The binder covers a mostly helical surface on a putative nucleic acid-binding PIN-domain protein from Halobacteria. One target helix offers a row of threonines, alanines and serine, and runs into a loop carrying an aspartate. Alongside it lie a hydrophobic patch and a pair of arginines.

Target sequence: MTDSTVDFHPLFVDTGPLYARFDSADRHHDRTVSVLSRIREGSLRYRPLYTSRYVLGELTRLLLYNIGHTAASTALSTIRNSDLFVVLSDEQRSFQAACETFARYDDQAISLVDHLSAALAETHDIDHVFSFDCDFDTLGYVRVPDAHS

Starting binder, 89 residues: FDEEALEIAANQFRKLFKRLKKRLKKIENEEFKEEKLEMIEEFEKQLEEDLSPDEMVDLLMEIAREIDKTIEKLREIEKEEEGEGGEEQ

Co-folded model of the target and the binder:
Amino acid sequence: MTDSTVDFHPLFVDTGPLYARFDSADRHHDRTVSVLSRIREGSLRYRPLYTSRYVLGELTRLLLYNIGHTAASTALSTIRNSDLFVVLSDEQRSFQAACETFARYDDQAISLVDHLSAALAETHDIDHVFSFDCDFDTLGYVRVPDAHS
Amino acid sequence: FDEEALEIAANQFRKLFKRLKKRLKKIENEEFKEEKLEMIEEFEKQLEEDLSPDEMVDLLMEIAREIDKTIEKLREIEKEEEGEGGEEQ
Repeated sequence: MTDSTVDFHPLFVDTGPLYARFDSADRHHDRTVSVLSRIREGSLRYRPLYTSRYVLGELTRLLLYNIGHTAASTALSTIRNSDLFVVLSDEQRSFQAACETFARYDDQAISLVDHLSAALAETHDIDHVFSFDCDFDTLGYVRVPDAHS
Repeated sequence: FDEEALEIAANQFRKLFKRLKKRLKKIENEEFKEEKLEMIEEFEKQLEEDLSPDEMVDLLMEIAREIDKTIEKLREIEKEEEGEGGEEQ
């Protein structure tokens, strides 16, 4: 009986929300700011926040091409210096698993980076993913933010 | 984002502003120089305001966007002024 005990869940954060946080013109910007603020304040019970080197590579590429080098560099530095995030390294096992699921989901347009994110999440027992991409529902994750409102 | 991460990023901009101001002071285009020095001074003031973490991220990204535009134009001006200094019109 632990109804007064506060449980935190680990959360994997995908490229979409990270990009949306750093590009104020993104359609998901305000929603992402809200979710991250609630996590920081503790009203959404997610800790730690995970992401990956592949996500950071994808993020900085998008920021560089859509905004500029200073913007991409600032976003990268902010994430890397934040105690909120843990940046996961790729492992050969996770990469191999991602390649296998990429081949197996041959009727889906799910990127290799998303399969890598899923493989890393599985390795680290992460069941929840912050993403605006419904592909993570297809891959069996609890997606944040949920479809409410 | 935590305050420490944002302060590190803000300090990186303060260093960048010092370098950019020195570079701007060397160009002959007085209108561009004064416009962009004034812009940088306004950003320096905004960095010192009491902003929430979310407001600070948005400010840093807006500053980054304007700096990227400024550097691109500054490079063009620097090329033109080097060419003009050594060539007939």

This minibinder meets the target with its N-terminal loop and its first and third helices. Every structure and outcome here is computed, with effects judged at the predicted interface rather than measured. Each step edits the baseline, the best design so far, and edits carry forward only if they improve on it.

## Step 1: Met61

Here's the takeaway for leucine in place of Met61: predicted binding deteriorates sharply. From helix 3, the methionine nestles against target Phe22, Ala71 and Thr74. With leucine, the binder cannot be placed reliably on the target. Both residues are hydrophobic, so the site probably needs methionine's longer, unbranched shape.

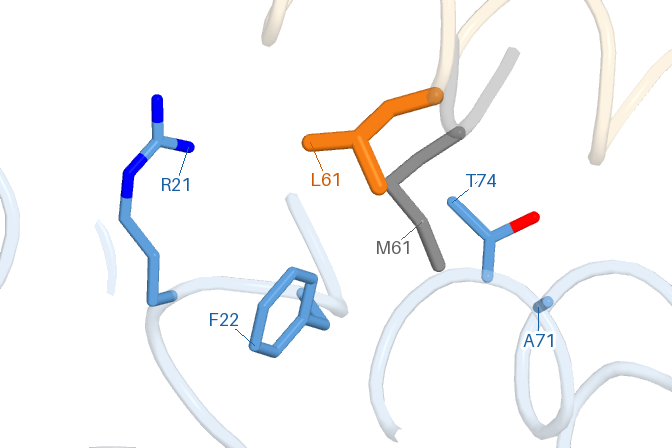
Leucine in place of Met61 near target Arg21, Phe22, Ala71 and Thr74, with the old side chain gray, the new one orange and target residues blue. Here and below, any dashes link polar atoms that lie close in one sampled model; the text counts only contacts that most of the models share.

## Step 2: Leu16 and Met61

With asparagine in place of Leu16 and isoleucine in place of Met61, modelled binding is weaker than in the baseline. Position 16, on helix 1, loses a faint contact with target Thr70. Isoleucine reaches only target Phe22, while binder Asp54 lets go of target Arg21 and binder Val57 leaves Phe22. The losses cluster on helix 3, though either edit could contribute.

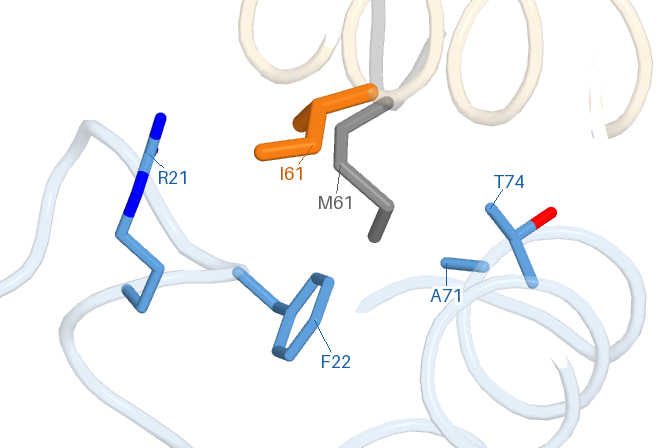
Isoleucine in place of Met61, with target Arg21, Phe22, Ala71 and Thr74.

## Step 3: Asp68

Think of asparagine in place of Asp68 as a downgrade to predicted binding. This helix 3 aspartate hydrogen-bonds to the side chain of target Thr70 and the backbone of Thr70 and Ala71. They lie at the start of a helix, where exposed backbone NH groups welcome a negative charge. Neutral asparagine bonds to the backbone of target Ile67 instead, suggesting that the lost helix cap matters. Binder Asp2 also loses its bond to target Asp83.

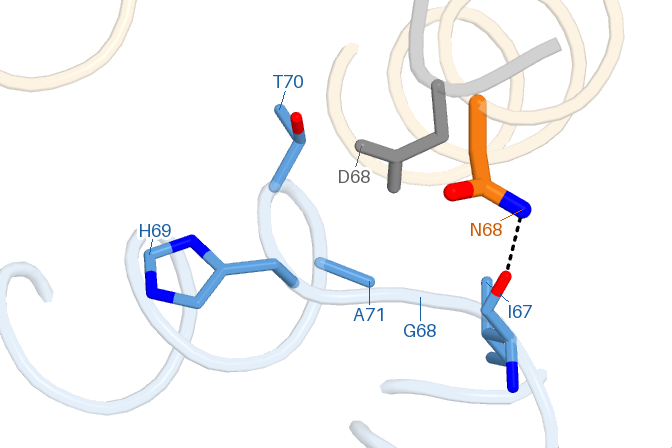
Asparagine in place of Asp68, with target Ile67 through Ala71.

## Step 4: Ala64

Histidine in place of Ala64 is a large predicted regression from the baseline. The alanine, on helix 3, tucks its methyl group against target Thr70 and Ala71. The histidine variant has no dependable bound structure, plausibly because a ring cannot fit where the two helices come so close.

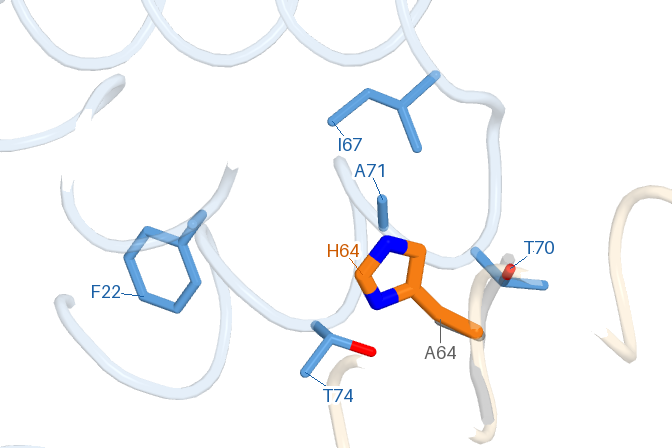
Histidine in place of Ala64, with target Phe22, Ile67, Thr70, Ala71 and Thr74.

## Step 5: Glu4

The takeaway for histidine in place of Glu4 is that predicted binding improves. The glutamate, on helix 1, holds a negative charge near target Asp83, which is also negative. Histidine only grazes target Asn81, so the gain probably comes from removing repulsion. His4 joins the baseline.

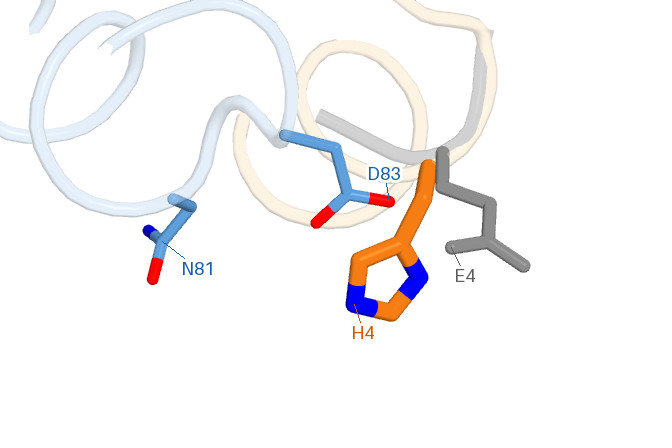
Histidine in place of Glu4, with target Asn81 and Asp83.

## Step 6: Phe13 and Met56

In the variant with leucine in place of Phe13 and lysine in place of Met56, computed binding is stronger than in the baseline. Phe13, on helix 1, rests on target Thr70 and Thr74, which leucine merely brushes. Binder Leu16 and Ile67 now settle against target Thr70, although binder Asp54 loses touch with target Val33.

The smaller side chain may let its neighbors move closer. Position 56, on helix 3, has no consistent target contact before or after, but its contribution cannot be separated out. Both edits carry forward.

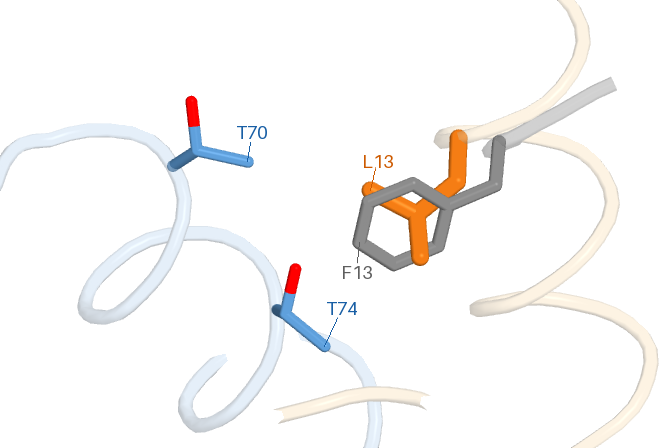
Leucine in place of Phe13, with target Thr70 and Thr74.

## Step 7: Asp68

Think of asparagine in place of Asp68, now on the updated baseline, as another predicted downgrade. This time it stays against target Gly68 and Thr70 and keeps both hydrogen bonds to Thr70, but trades the backbone of target Ala71 for that of Ile67. With so much preserved, the aspartate's charge and fuller cap look like the important difference.

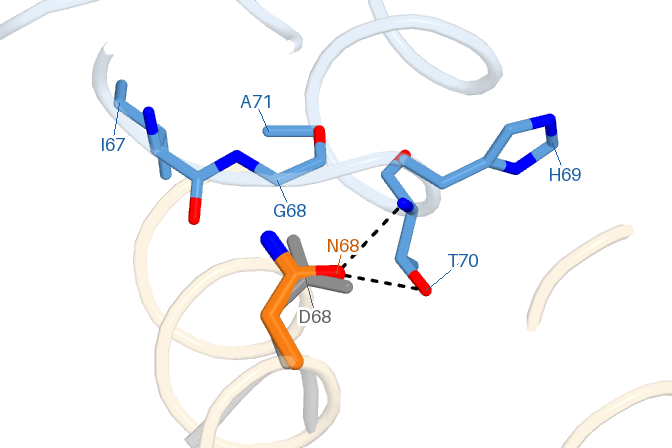
Asparagine in place of Asp68, beside target Ile67 through Ala71.

## Step 8: Binder Thr70

Valine in place of the binder's own Thr70 leaves predicted binding about level with the baseline. The edit swaps a hydroxyl for a methyl on helix 3, and neither residue makes lasting contact with the target, which may be why it matters so little. The baseline keeps threonine.

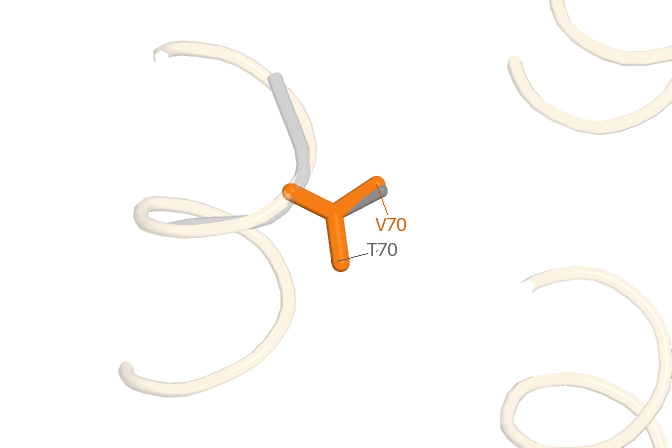
Valine in place of binder Thr70, with no target residue close enough to draw.

## Step 9: Asp2 and Leu6

Here's the takeaway for serine in place of Asp2 and arginine in place of Leu6: modelled binding deteriorates greatly. Asp2, in the N-terminal loop, hydrogen-bonds to target Ser82 and the backbone of Asp83, while serine only skims that region. On helix 1, arginine gives up leucine's light touch on target Thr78. Removing a like charge near target Asp83 is evidently not enough here, but the cost could lie with either edit.

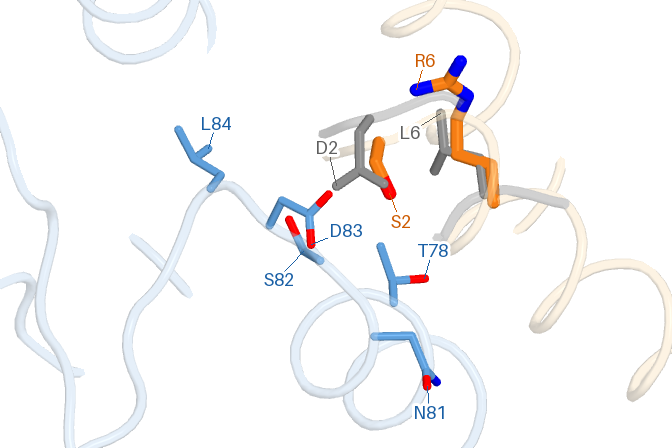
Serine in place of Asp2 and arginine in place of Leu6, with target Thr78 and Asn81 through Leu84.

## Step 10: Phe1 and Leu16

With tyrosine in place of Phe1 and arginine in place of Leu16, the predicted hold on the target is weaker than the baseline's. Phe1 lies among target Phe22, Thr78, Ile79 and Phe85. Tyrosine exchanges Ile79 for Arg21, and neighboring binder Asp2 loses both its hydrogen bonds. Binder Arg16 adds bonds to target His69 and Thr70 without rescuing the pair. A hydroxyl may suit the hydrophobic patch poorly, though this step does not isolate it.

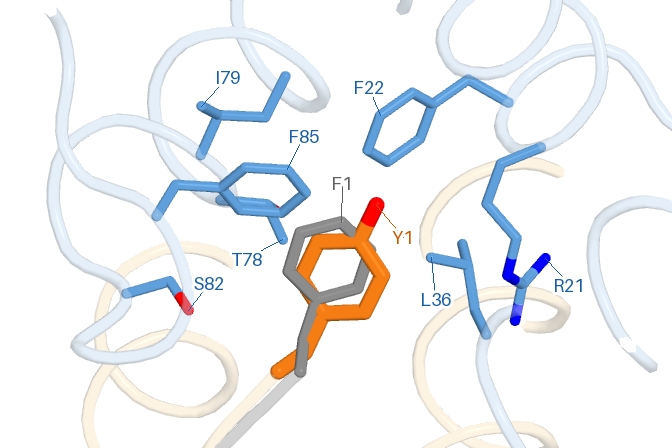
Tyrosine in place of Phe1, with target residues including Arg21, Phe22, Thr78, Ile79 and Phe85.

## Step 11: Ala5

Think of valine in place of Ala5 as a major downgrade to computed binding. The helix 1 alanine fits against target Asn81 and Ser82. Valine keeps both and adds Thr78, but binder Asp2 loses its hydrogen bonds to target Ser82 and Asp83. The extra bulk may wedge the binder's N-terminus away from that loop.

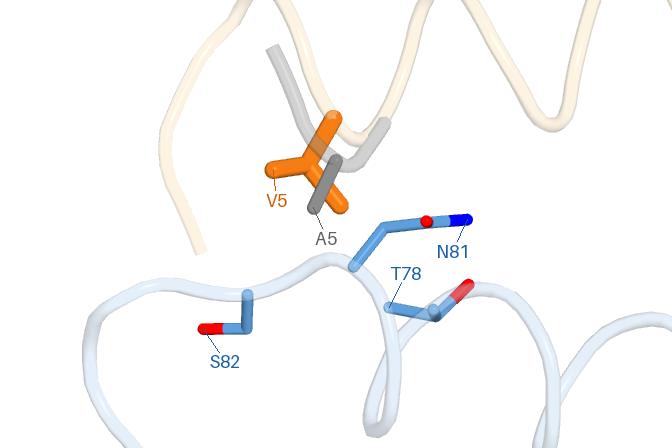
Valine in place of Ala5, with target Thr78, Asn81 and Ser82.

## Step 12: Ala9

Arginine in place of Ala9 marks a steep predicted regression from the baseline. This helix 1 alanine lightly touches target Thr74, Ser77 and Thr78. Arginine stretches along target Ser73, Thr74 and Ser77, hydrogen-bonding to Thr74 and the backbone of Thr70. Meanwhile, binder Leu16 comes off target Thr70. Despite its new contacts, the long side chain may disturb how the helices sit together.

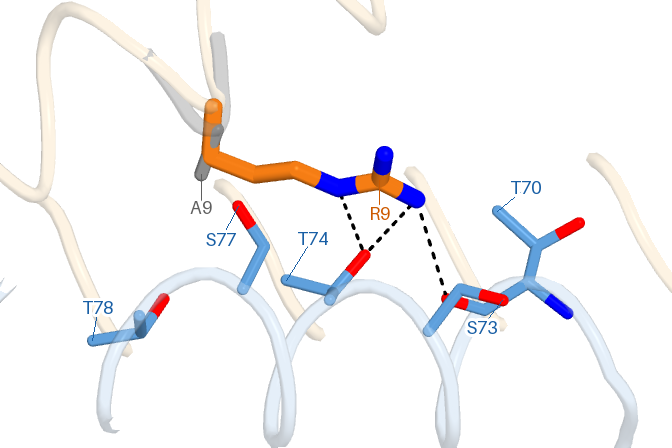
Arginine in place of Ala9, with target Thr70, Ser73, Thr74, Ser77 and Thr78.

## Step 13: Ala9 and Asp68

The takeaway for valine in place of Ala9 and threonine in place of Asp68 is that predicted binding falls sharply. Valine presses on target Thr74, Ser77 and Thr78, and binder Leu16 again loses target Thr70. Threonine, short and neutral, makes none of the aspartate's capping bonds. Crowding and the missing cap could both contribute.

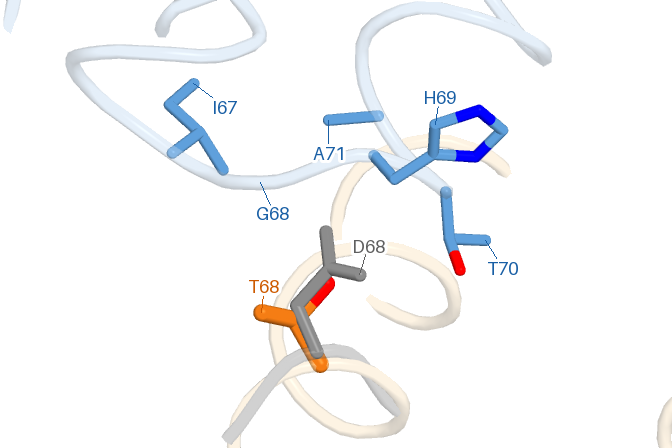
Threonine in place of Asp68, with target Ile67 through Ala71.

## Step 14: Pro53

In the variant with isoleucine in place of Pro53, modelled binding is stronger than in the baseline. Proline, early in helix 3, hardly reaches target Arg40. Isoleucine leans against it, probably using the nonpolar stretch of the arginine's side chain. Binder Phe1 gains contact with target Arg21, and binder Asp54 regains target Val33. These gains seem to outweigh the loss of binder Asp2's hydrogen bond to target Ser82. Ile53 joins the baseline.

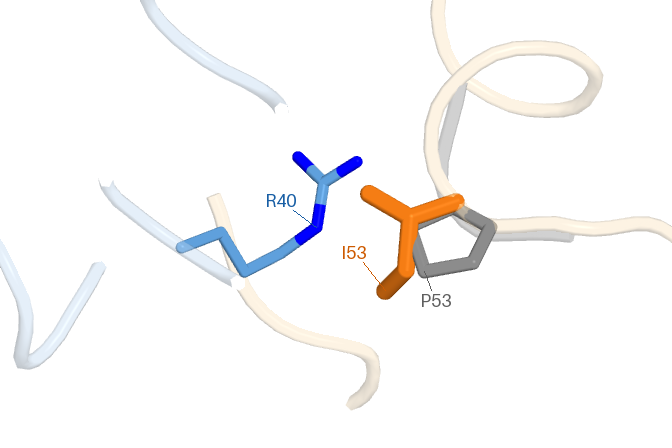
Isoleucine in place of Pro53, with target Arg40.

## Step 15: Met61

Think of isoleucine in place of Met61, this time alone, as a downgrade to predicted binding. It keeps target Phe22 but misses Ala71 and Thr74. Binder Val57 also slips off target Phe22, and binder Asp54 off target Val33. As with leucine, a shorter, branched side chain seems unable to span the space that methionine fills.

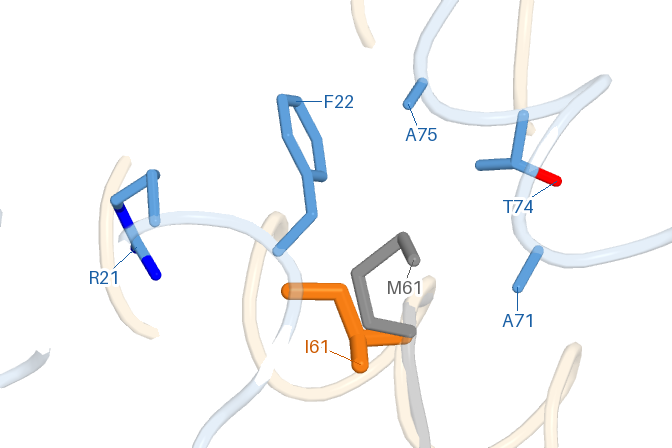
Isoleucine in place of Met61, with target Arg21, Phe22, Ala71, Thr74 and Ala75.

## Step 16: Phe1 and Leu16

Tyrosine in place of Phe1, paired with phenylalanine in place of Leu16, is a computed regression from the baseline. Phe16 rests on target Thr70 just as leucine does, but Tyr1 leaves the hydrophobic patch and finds no stable partner. Tyrosine is common to this step and step 10, making it the likelier cause, although position 16 changes both times.

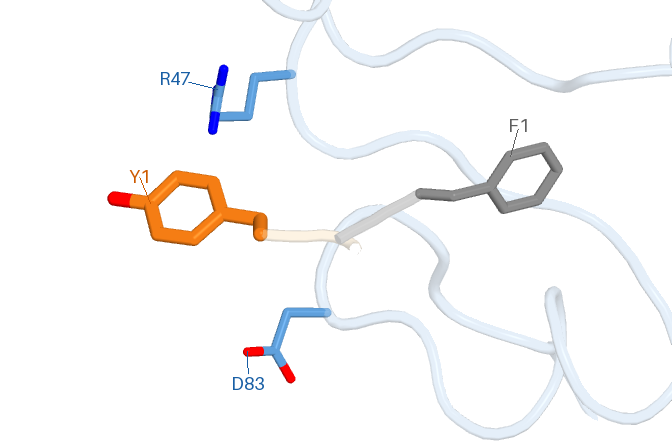
Tyrosine in place of Phe1, with the old binder laid onto the new pose and target Arg47 and Asp83 drawn.

## Step 17: Ala9

Here's the takeaway for leucine in place of Ala9: predicted binding deteriorates severely. Leucine sits against target Thr74 and Thr78, but three contacts disappear elsewhere: binder Asp2's bond to target Asp83, binder Ala5 on target Ser82, and binder Leu16 on target Thr70. Every larger residue tried at position 9 comes with that last loss, which points to size as the problem.

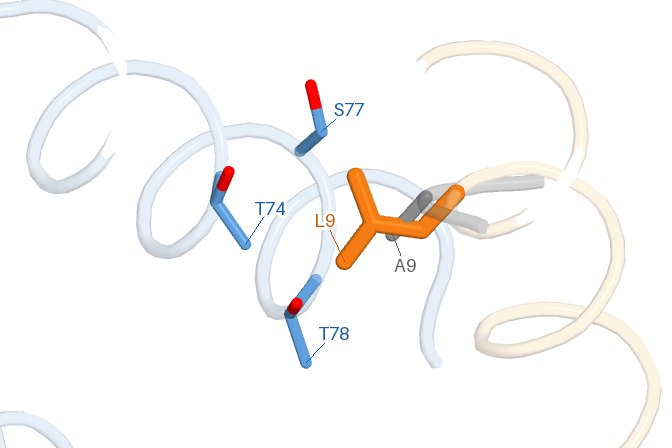
Leucine in place of Ala9, with target Thr74, Ser77 and Thr78.

## What this target wants

The best design is the step 14 variant, carrying His4, Leu13, Ile53 and Lys56. It is predicted to bind far better than the start, and its interface is modelled with confidence.

Final sequence: FDEHALEIAANQLRKLFKRLKKRLKKIENEEFKEEKLEMIEEFEKQLEEDLSIDEKVDLLMEIAREIDKTIEKLREIEKEEEGEGGEEQ

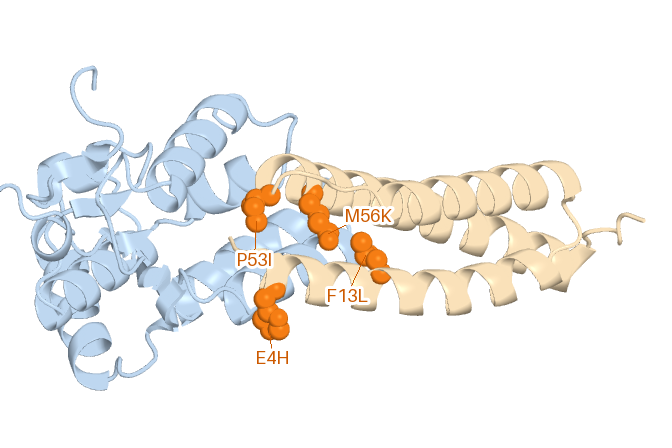
The whole final complex, with the target pale blue, the binder pale orange and the side chains that differ from the start as orange spheres.

The predictions favor two hydrophobic anchors around target Phe22: phenylalanine at binder position 1 and a long, flexible methionine at 61. They also favor aspartate at 68 to cap the target helix, and isoleucine at 53 against target Arg40. Salt bridges link binder Asp54 to target Arg21 and Arg40, binder Asp58 to target Arg21, and binder Arg65 to target Asp23, though no edit tests these directly.

Where the binder lies close along the target helix, at positions 5, 9 and 64, the predictions favor alanine. Histidine is preferred to glutamate at 4, near target Asp83. The support for binder Phe1, Asp2, Leu13 and Lys56 comes only from paired edits, so it is less certain.

The choices to avoid, on these predictions, are branched side chains at 61, neutral substitutes at 68, probably tyrosine at 1, and extra bulk at any of the three alanines, even when it brings new contacts.